# An antibody Fv against a RelE/ParE family toxin

An asparagine sits midway along a helical stretch of the target, flanked by charged side chains, with two of the starting antibody's heavy-chain loops resting against it. The target is a type II toxin-antitoxin system RelE/ParE family toxin from Bacillales.

Target sequence: MPEYKVKIRKPAAKYYEKLPAKLKNKVKDVINQLRENPYAIPNVKPLEGSEHDDFRIRIGSLRLLYRIQNNTLIIIVLDLGPRGDIYK

Starting Fv: VH: QVQLVQSGAEVKKPGASVKVSCKAFGYTFTAYRMHWVRQAPGQGLEWVGWIRPSNGGTNYAQKFQGRVTMTRDTSISTAYMELSRLRSDDTAVYYCARLDFITNALDIWGQGTMVTVSS VL: DIQMTQSPSSVSASVGDRVTIACRASESVDDYLNWYQQRPGKAPQLLIYAADTLESGVPSRFSGSGSGTDFTLTINSLQPEDFATYYCQQNDRYPVTFGGGTKLEIK

Predicted structure:
């Protein structure tokens, strides 16, 4: 498997740094898994109509939007994703 | 509870080999590289090398090339470091430590394994 | 190989003091510079990564600065638990290298 570089866009990095420790550990684990094999994680949804290989994944209540380009994993968005109700 | 738990202290004679284990808990073992770092008594930290658990690939510091072998068993989330042809100056605490690619840093360390090499 | 030079090798200080520890790389490592704290008898713990970013749970009295070759760790208002050895470490290229350490002792 090729070794991917990781880049994190500034807004996503800022959001990540403010996460509670338990949730930060979950995000960390997912990003490291994606770096090892960006295509091995189940339930990944590609974004339709993108000019790039863009994907989204859910991490608990969070959404992660990422791109795979030129052996680089780019973390574009990390935010609180929508839920069916507002409390979980 | 992300943690690394290492095997117990070892006492060896010069010329022998030692194999230290490092078991990972609470995270995806194959997602992170495992580094080995040693510390001689009263001295600083010295990088030994790393293993990539997903495929077994390794990178060793030149000083240890030919004497160190790093392996892993992904079924039990355990990394190993074996050092052969031991000498008294290999006496050190040997640490395993996980590399996190977000921070590009060793964010979780094992408790250390004392290896003593004496006649 | 990139050599990491820490100064001072030891420093004696009192609770409440401000301490600055320097780390110099023999070649630019951009911001791929980490700081670790090692309390006596314990494993090292990550303190600062990317030169200036505090690891989760690290008190705000710690700060890091610098890029390229010259880096600084600063501890404002020392606490008893801060008496430890501090190591810088570059992870820009292999082999990974550490500074020689700075032992911070109570005066």

All structures and binding effects here are computed, not measured, and may be mistaken. Numbering runs sequentially along each chain, without an antibody scheme. Binder residues are labelled heavy-chain or light-chain; unlabelled residues, such as that asparagine, N32, belong to the target. Each trial alters the working design, meaning the best so far.

## The helix face and its charged borders

Trial 1. Is D to Q at heavy-chain position 107 neutral for binding?

Result: No, it is predicted to be highly detrimental. The aspartate forms a salt bridge with K28, while the glutamine variant cannot be placed reliably. Losing a negative charge may matter because heavy-chain R98 also lies near that lysine. The aspartate stays.

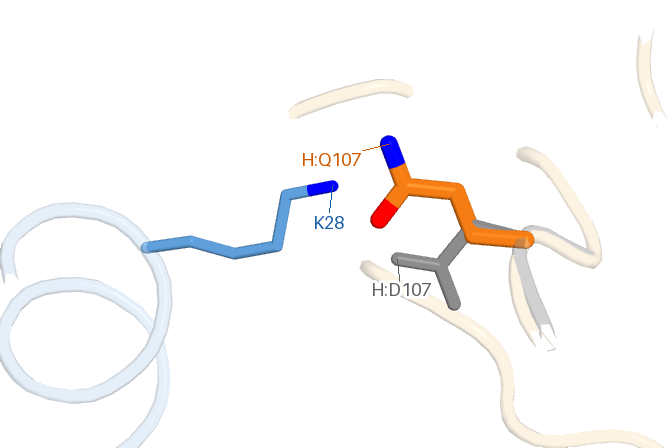
D to Q at heavy-chain position 107 near K28, overlaid on the earlier pose, with the old side chain gray, the new orange and the target blue. The close-ups each come from a single predicted structure, whose polar contacts are dashed; the description keeps to bonds found in a majority of the models.

Trial 2. Do A to Y at heavy-chain position 31 and F to S at heavy-chain position 101 together impair binding?

Result: No, predicted binding improves greatly, and this becomes the working design. The alanine touched N32 and Q33; the tyrosine lies against D29 and Q33. The serine keeps the phenylalanine's backbone hydrogen bond to N32 and its packing against N32 and R35, and adds hydrogen bonds to both, as a hydroxyl can and a phenyl ring cannot.

The pose also shifts: heavy-chain R33 gains a salt bridge to E36 and heavy-chain R52 another to E3, while heavy-chain T28 loses its hydrogen bonds to D29. Neither substitution can be credited alone.

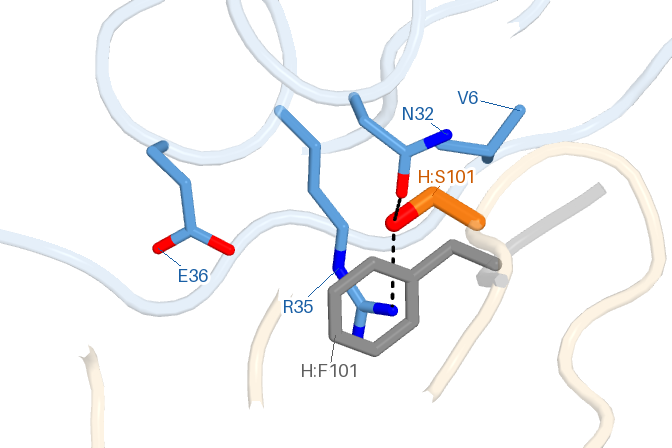
F to S at heavy-chain position 101, with V6, N32, R35 and E36.

Trial 3. Where does D to Y at light-chain position 92 belong: stronger binder, weaker binder or no change?

Result: Essentially no predicted change. The backbone hydrogen bond to K5 persists, and packing against that lysine replaces the salt bridge, perhaps compensating for it. Light-chain Y94 stops resting on E3. The substitution is not kept.

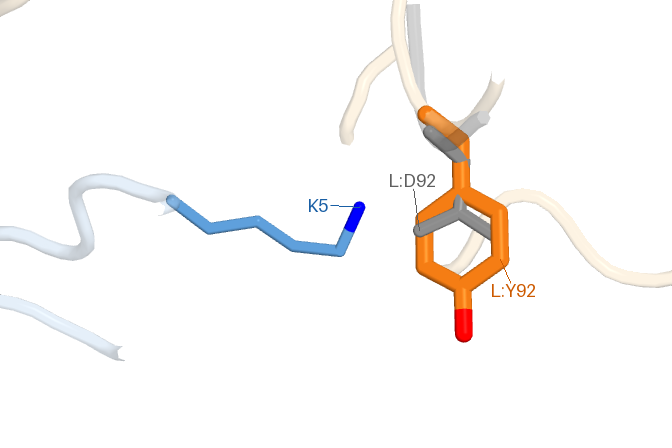
D to Y at light-chain position 92, beside K5.

Trial 4. With R to Q at heavy-chain position 52, how does binding compare with the working design's?

Result: It is predicted to be weaker, so the arginine stays. Glutamine still touches E36 and hydrogen-bonds to it, but the salt bridges to E3 and E36 disappear, as does light-chain Y32's contact with K7. This acidic corner appears to favor a positive partner.

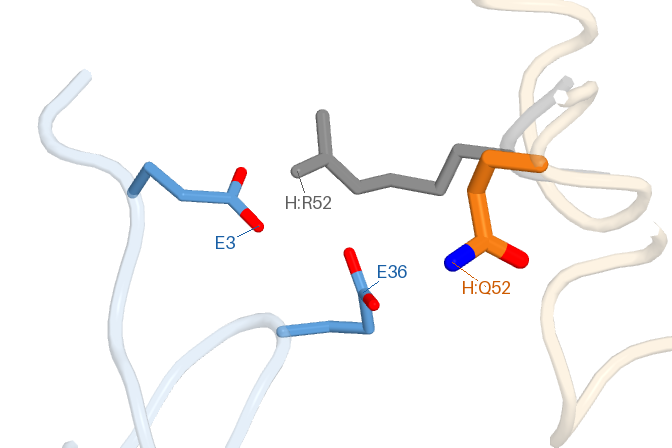
R to Q at heavy-chain position 52, with E3 and E36.

## The polar center and the light-chain rim

Trial 5. Would you expect Y to S at heavy-chain position 31, with N to D at heavy-chain position 104, to destabilise the complex?

Result: Yes, severe destabilisation is predicted, and neither is kept. The tyrosine lay against D29 and Q33, and the asparagine hydrogen-bonded to the V6 backbone. The variant has no dependable pose. Serine offers less surface and aspartate lacks the amide's hydrogen-bond donor, so either could be responsible.

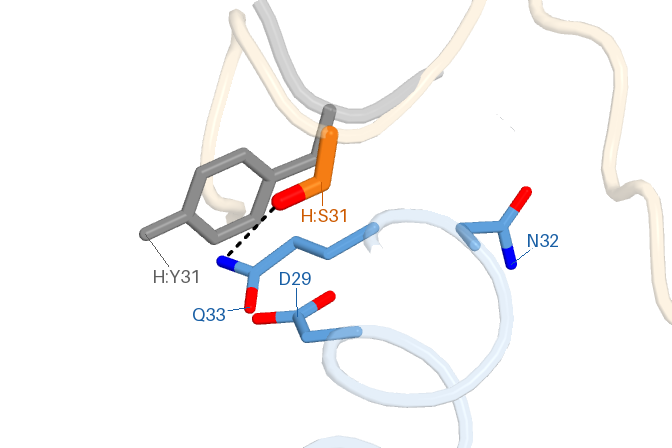
Y to S at heavy-chain position 31, with D29, N32 and Q33.

Trial 6. Is S to L at heavy-chain position 101 a neutral change?

Result: No, it is computed to be very damaging, and the serine stays. The variant's placement is uncertain, but a leucine side chain cannot reproduce the hydroxyl's hydrogen bonds to N32 and R35, which plausibly explains the loss.

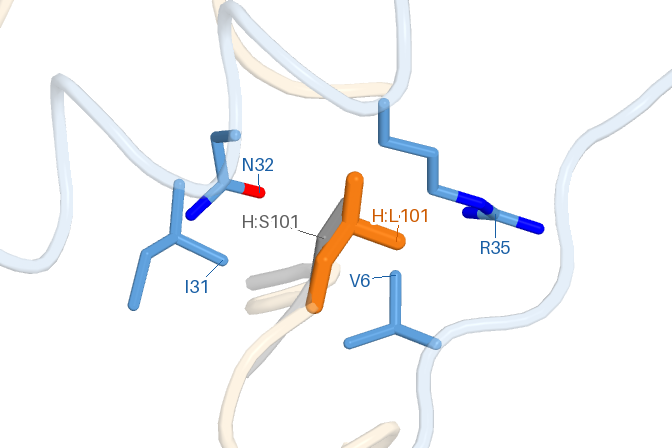
S to L at heavy-chain position 101, with V6, I31, N32 and R35.

Trial 7. Does D to Q at light-chain position 92 impair binding?

Result: Yes, modelled binding is impaired, and the aspartate remains. Like tyrosine, glutamine keeps the backbone hydrogen bond to K5 while the salt bridge and light-chain Y94's packing against E3 are lost. Unlike tyrosine, it adds no packing against K5, which may account for the difference.

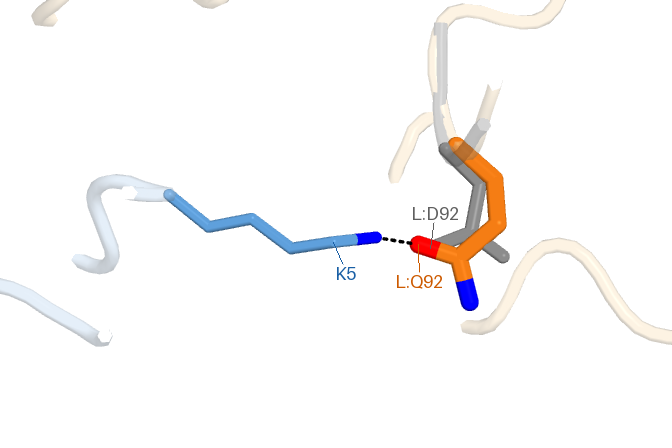
D to Q at light-chain position 92, beside K5.

Trial 8. Does S to D at heavy-chain position 101, with S to D at light-chain position 56, give a stronger binder, a weaker binder or no change?

Result: A much weaker predicted binder, so both serines stay. The heavy-chain serine hydrogen-bonds to N32 and R35, and the light-chain serine to K24. Acids might seem suited to those basic neighbors, yet no trustworthy pose emerges, and the contacts do not reveal which substitution is at fault.

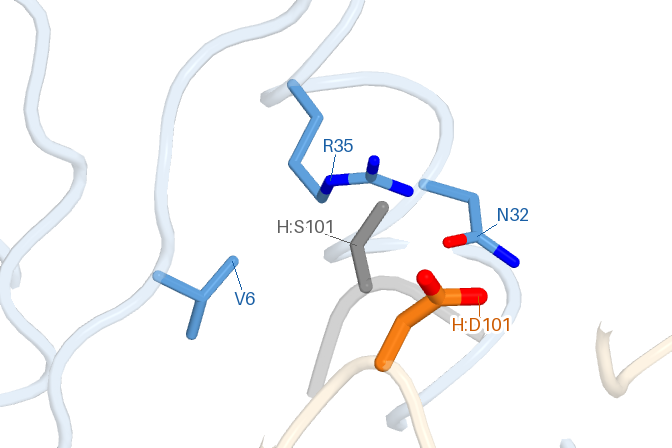
S to D at heavy-chain position 101, with V6, N32 and R35.

Trial 9. How does the variant with Y to R at heavy-chain position 31 bind relative to the working design?

Result: It is predicted to bind far more weakly and is dropped. Arginine could in principle pair with D29, but no clear binding arrangement appears. The ring's fit against D29 and Q33 may matter more than complementary charge.

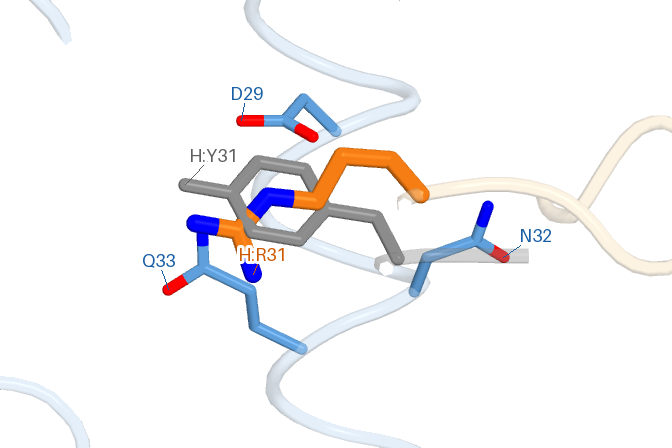
Y to R at heavy-chain position 31, with D29, N32 and Q33.

Trial 10. Would you expect Y to E at heavy-chain position 31 to destabilise the complex?

Result: Yes, the modelled complex is greatly destabilised, its geometry is uncertain, and the tyrosine stays. Glutamate might repel D29, but arginine also fares badly, so loss of the ring against D29 and Q33 is the simpler inference.

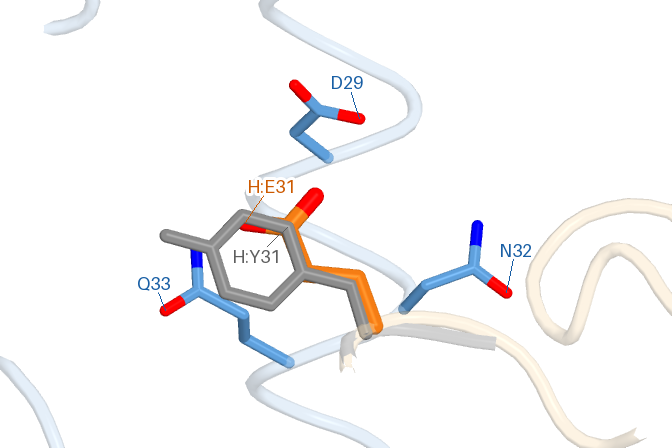
Y to E at heavy-chain position 31, overlaid on the earlier pose, with D29, N32 and Q33.

## Around R35 and E36

Trial 11. Is R to H at heavy-chain position 33, combined with D to I at heavy-chain position 107, neutral?

Result: No, the pair is predicted to be detrimental and is set aside. Histidine touches E3 and R35 but lacks the arginine's salt bridges to E3 and E36. Isoleucine gives up the bridge to K28 and finds no lasting contact. Heavy-chain D100 and the heavy-chain S101 backbone lose hydrogen bonds to N32, while heavy-chain W50 and R52 make new contacts. These changes do not clearly explain why the penalty is milder than in trial 1.

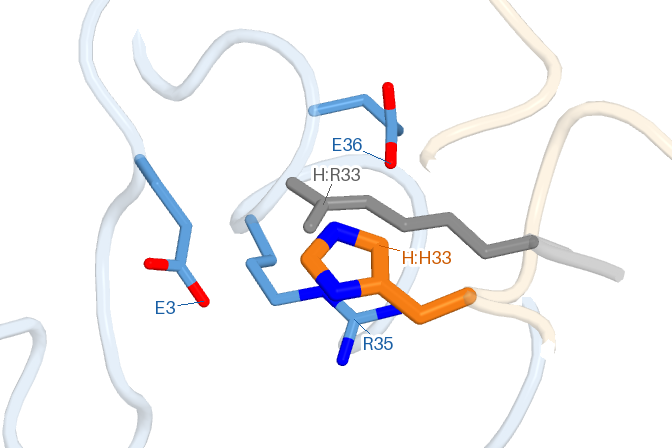
R to H at heavy-chain position 33, with E3, R35 and E36.

Trial 12. Does S to N at heavy-chain position 101 impair binding?

Result: Yes, predicted binding falls sharply, without a settled pose, and the serine stays. Asparagine can form hydrogen bonds, so polarity alone seems insufficient. Taken with leucine, this suggests that the space beside N32 and R35 suits something as small as serine.

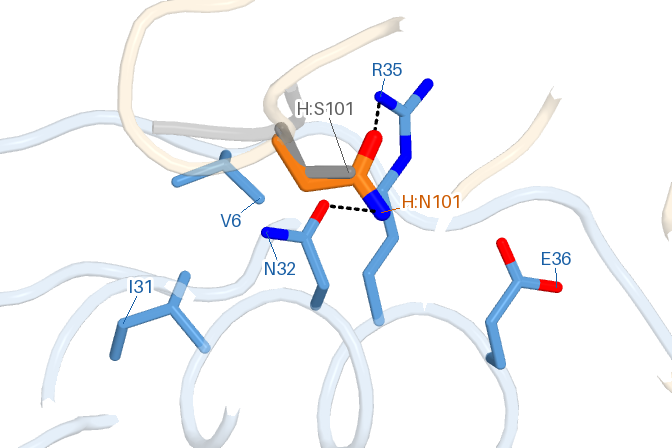
S to N at heavy-chain position 101, with V6, I31, N32, R35 and E36.

Trial 13. How would you classify R to Q at heavy-chain position 33: stronger, weaker or unchanged?

Result: Far weaker in the prediction, so the arginine remains. Its salt bridges to E3 and E36 give way to a hydrogen bond to E3, and heavy-chain S54 gains one to E36. Pairing with those acids apparently outweighs the arginine's closeness to positively charged R35.

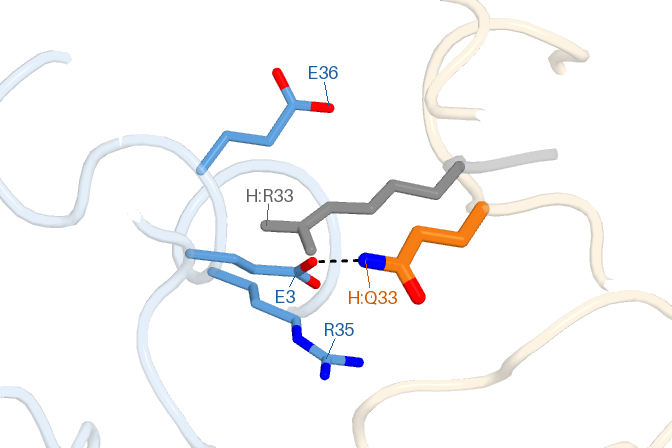
R to Q at heavy-chain position 33, with E3, R35 and E36.

## The nonpolar patch and its neighbors

Trial 14. With I to F at heavy-chain position 102, how does binding compare with the working design's?

Result: It is predicted to be tighter, and this becomes the working design. Isoleucine touched Y16, V27, K28 and I31; phenylalanine exchanges K28 for I8 and keeps the rest. The larger ring probably fills this hydrophobic patch better. Heavy-chain Y32 also regains packing against D29, although heavy-chain N104 loses its hydrogen bond to V6.

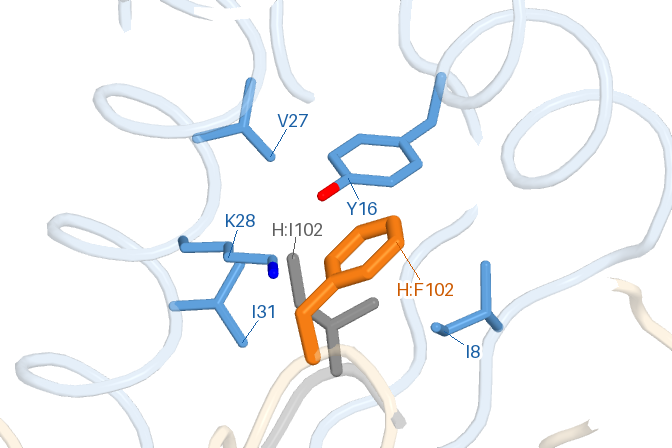
I to F at heavy-chain position 102, with I8, Y16, V27, K28 and I31.

Trial 15. Would you expect R to Y at heavy-chain position 33, with F to V at heavy-chain position 102, to destabilise the complex?

Result: Yes, a large loss of stability is predicted, and neither is kept. Tyrosine rests against E3 and R35 without the arginine's salt bridges. Valine touches Y16, K28 and I31 but no longer reaches I8 or V27, and heavy-chain Y32 loses some contact with D29. Lost charge and lost bulk could both contribute.

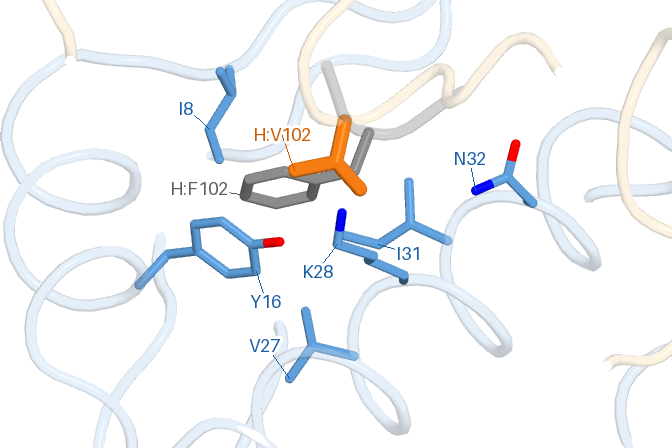
F to V at heavy-chain position 102, with I8, Y16, V27, K28, I31 and N32.

Trial 16. Is Y to W at heavy-chain position 32 neutral for binding?

Result: No, it is computed to be strongly detrimental, and the tyrosine stays. Tryptophan still lies against K28 and N32 and hydrogen-bonds to D29, but loses the packing against D29 and the hydrogen bond to its backbone. The exact placement of the tyrosine hydroxyl probably matters.

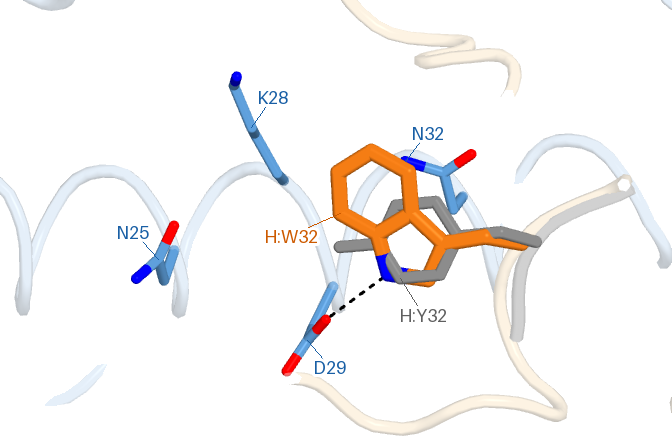
Y to W at heavy-chain position 32, with N25, K28, D29 and N32.

## The whole interface

The best design overall comes from trial 14 and carries three heavy-chain substitutions: A to Y at position 31, F to S at position 101 and I to F at position 102. It is predicted to bind far better than the start, with a confidently modelled interface.

Final Fv: VH: QVQLVQSGAEVKKPGASVKVSCKAFGYTFTYYRMHWVRQAPGQGLEWVGWIRPSNGGTNYAQKFQGRVTMTRDTSISTAYMELSRLRSDDTAVYYCARLDSFTNALDIWGQGTMVTVSS VL: DIQMTQSPSSVSASVGDRVTIACRASESVDDYLNWYQQRPGKAPQLLIYAADTLESGVPSRFSGSGSGTDFTLTINSLQPEDFATYYCQQNDRYPVTFGGGTKLEIK

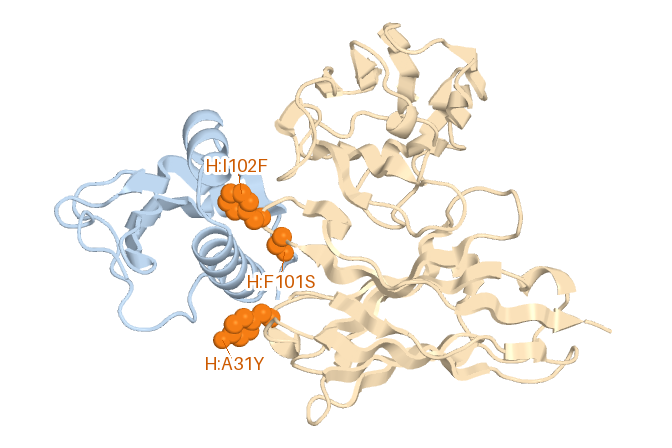
The final complex, with the target pale blue, the binder pale orange and side chains that differ from the start as orange spheres.

At the center, the predictions favor a large hydrophobic ring at heavy-chain position 102, against I8, Y16, V27 and I31, next to a small hydroxyl at heavy-chain position 101 for N32 and R35. Along D29 they favor tyrosines at heavy-chain positions 31 and 32.

Around that center they favor complementary charge: heavy-chain R33 and R52 facing the E3 and E36 corner, and heavy-chain D107 joining the untested heavy-chain D100 at K28. Light-chain position 92 can meet K5 with either aspartate or tyrosine.

The predictions argue against replacing these charges with glutamine, enlarging heavy-chain S101, trading the heavy-chain Y31 ring for a charge, or treating tryptophan as interchangeable with heavy-chain Y32.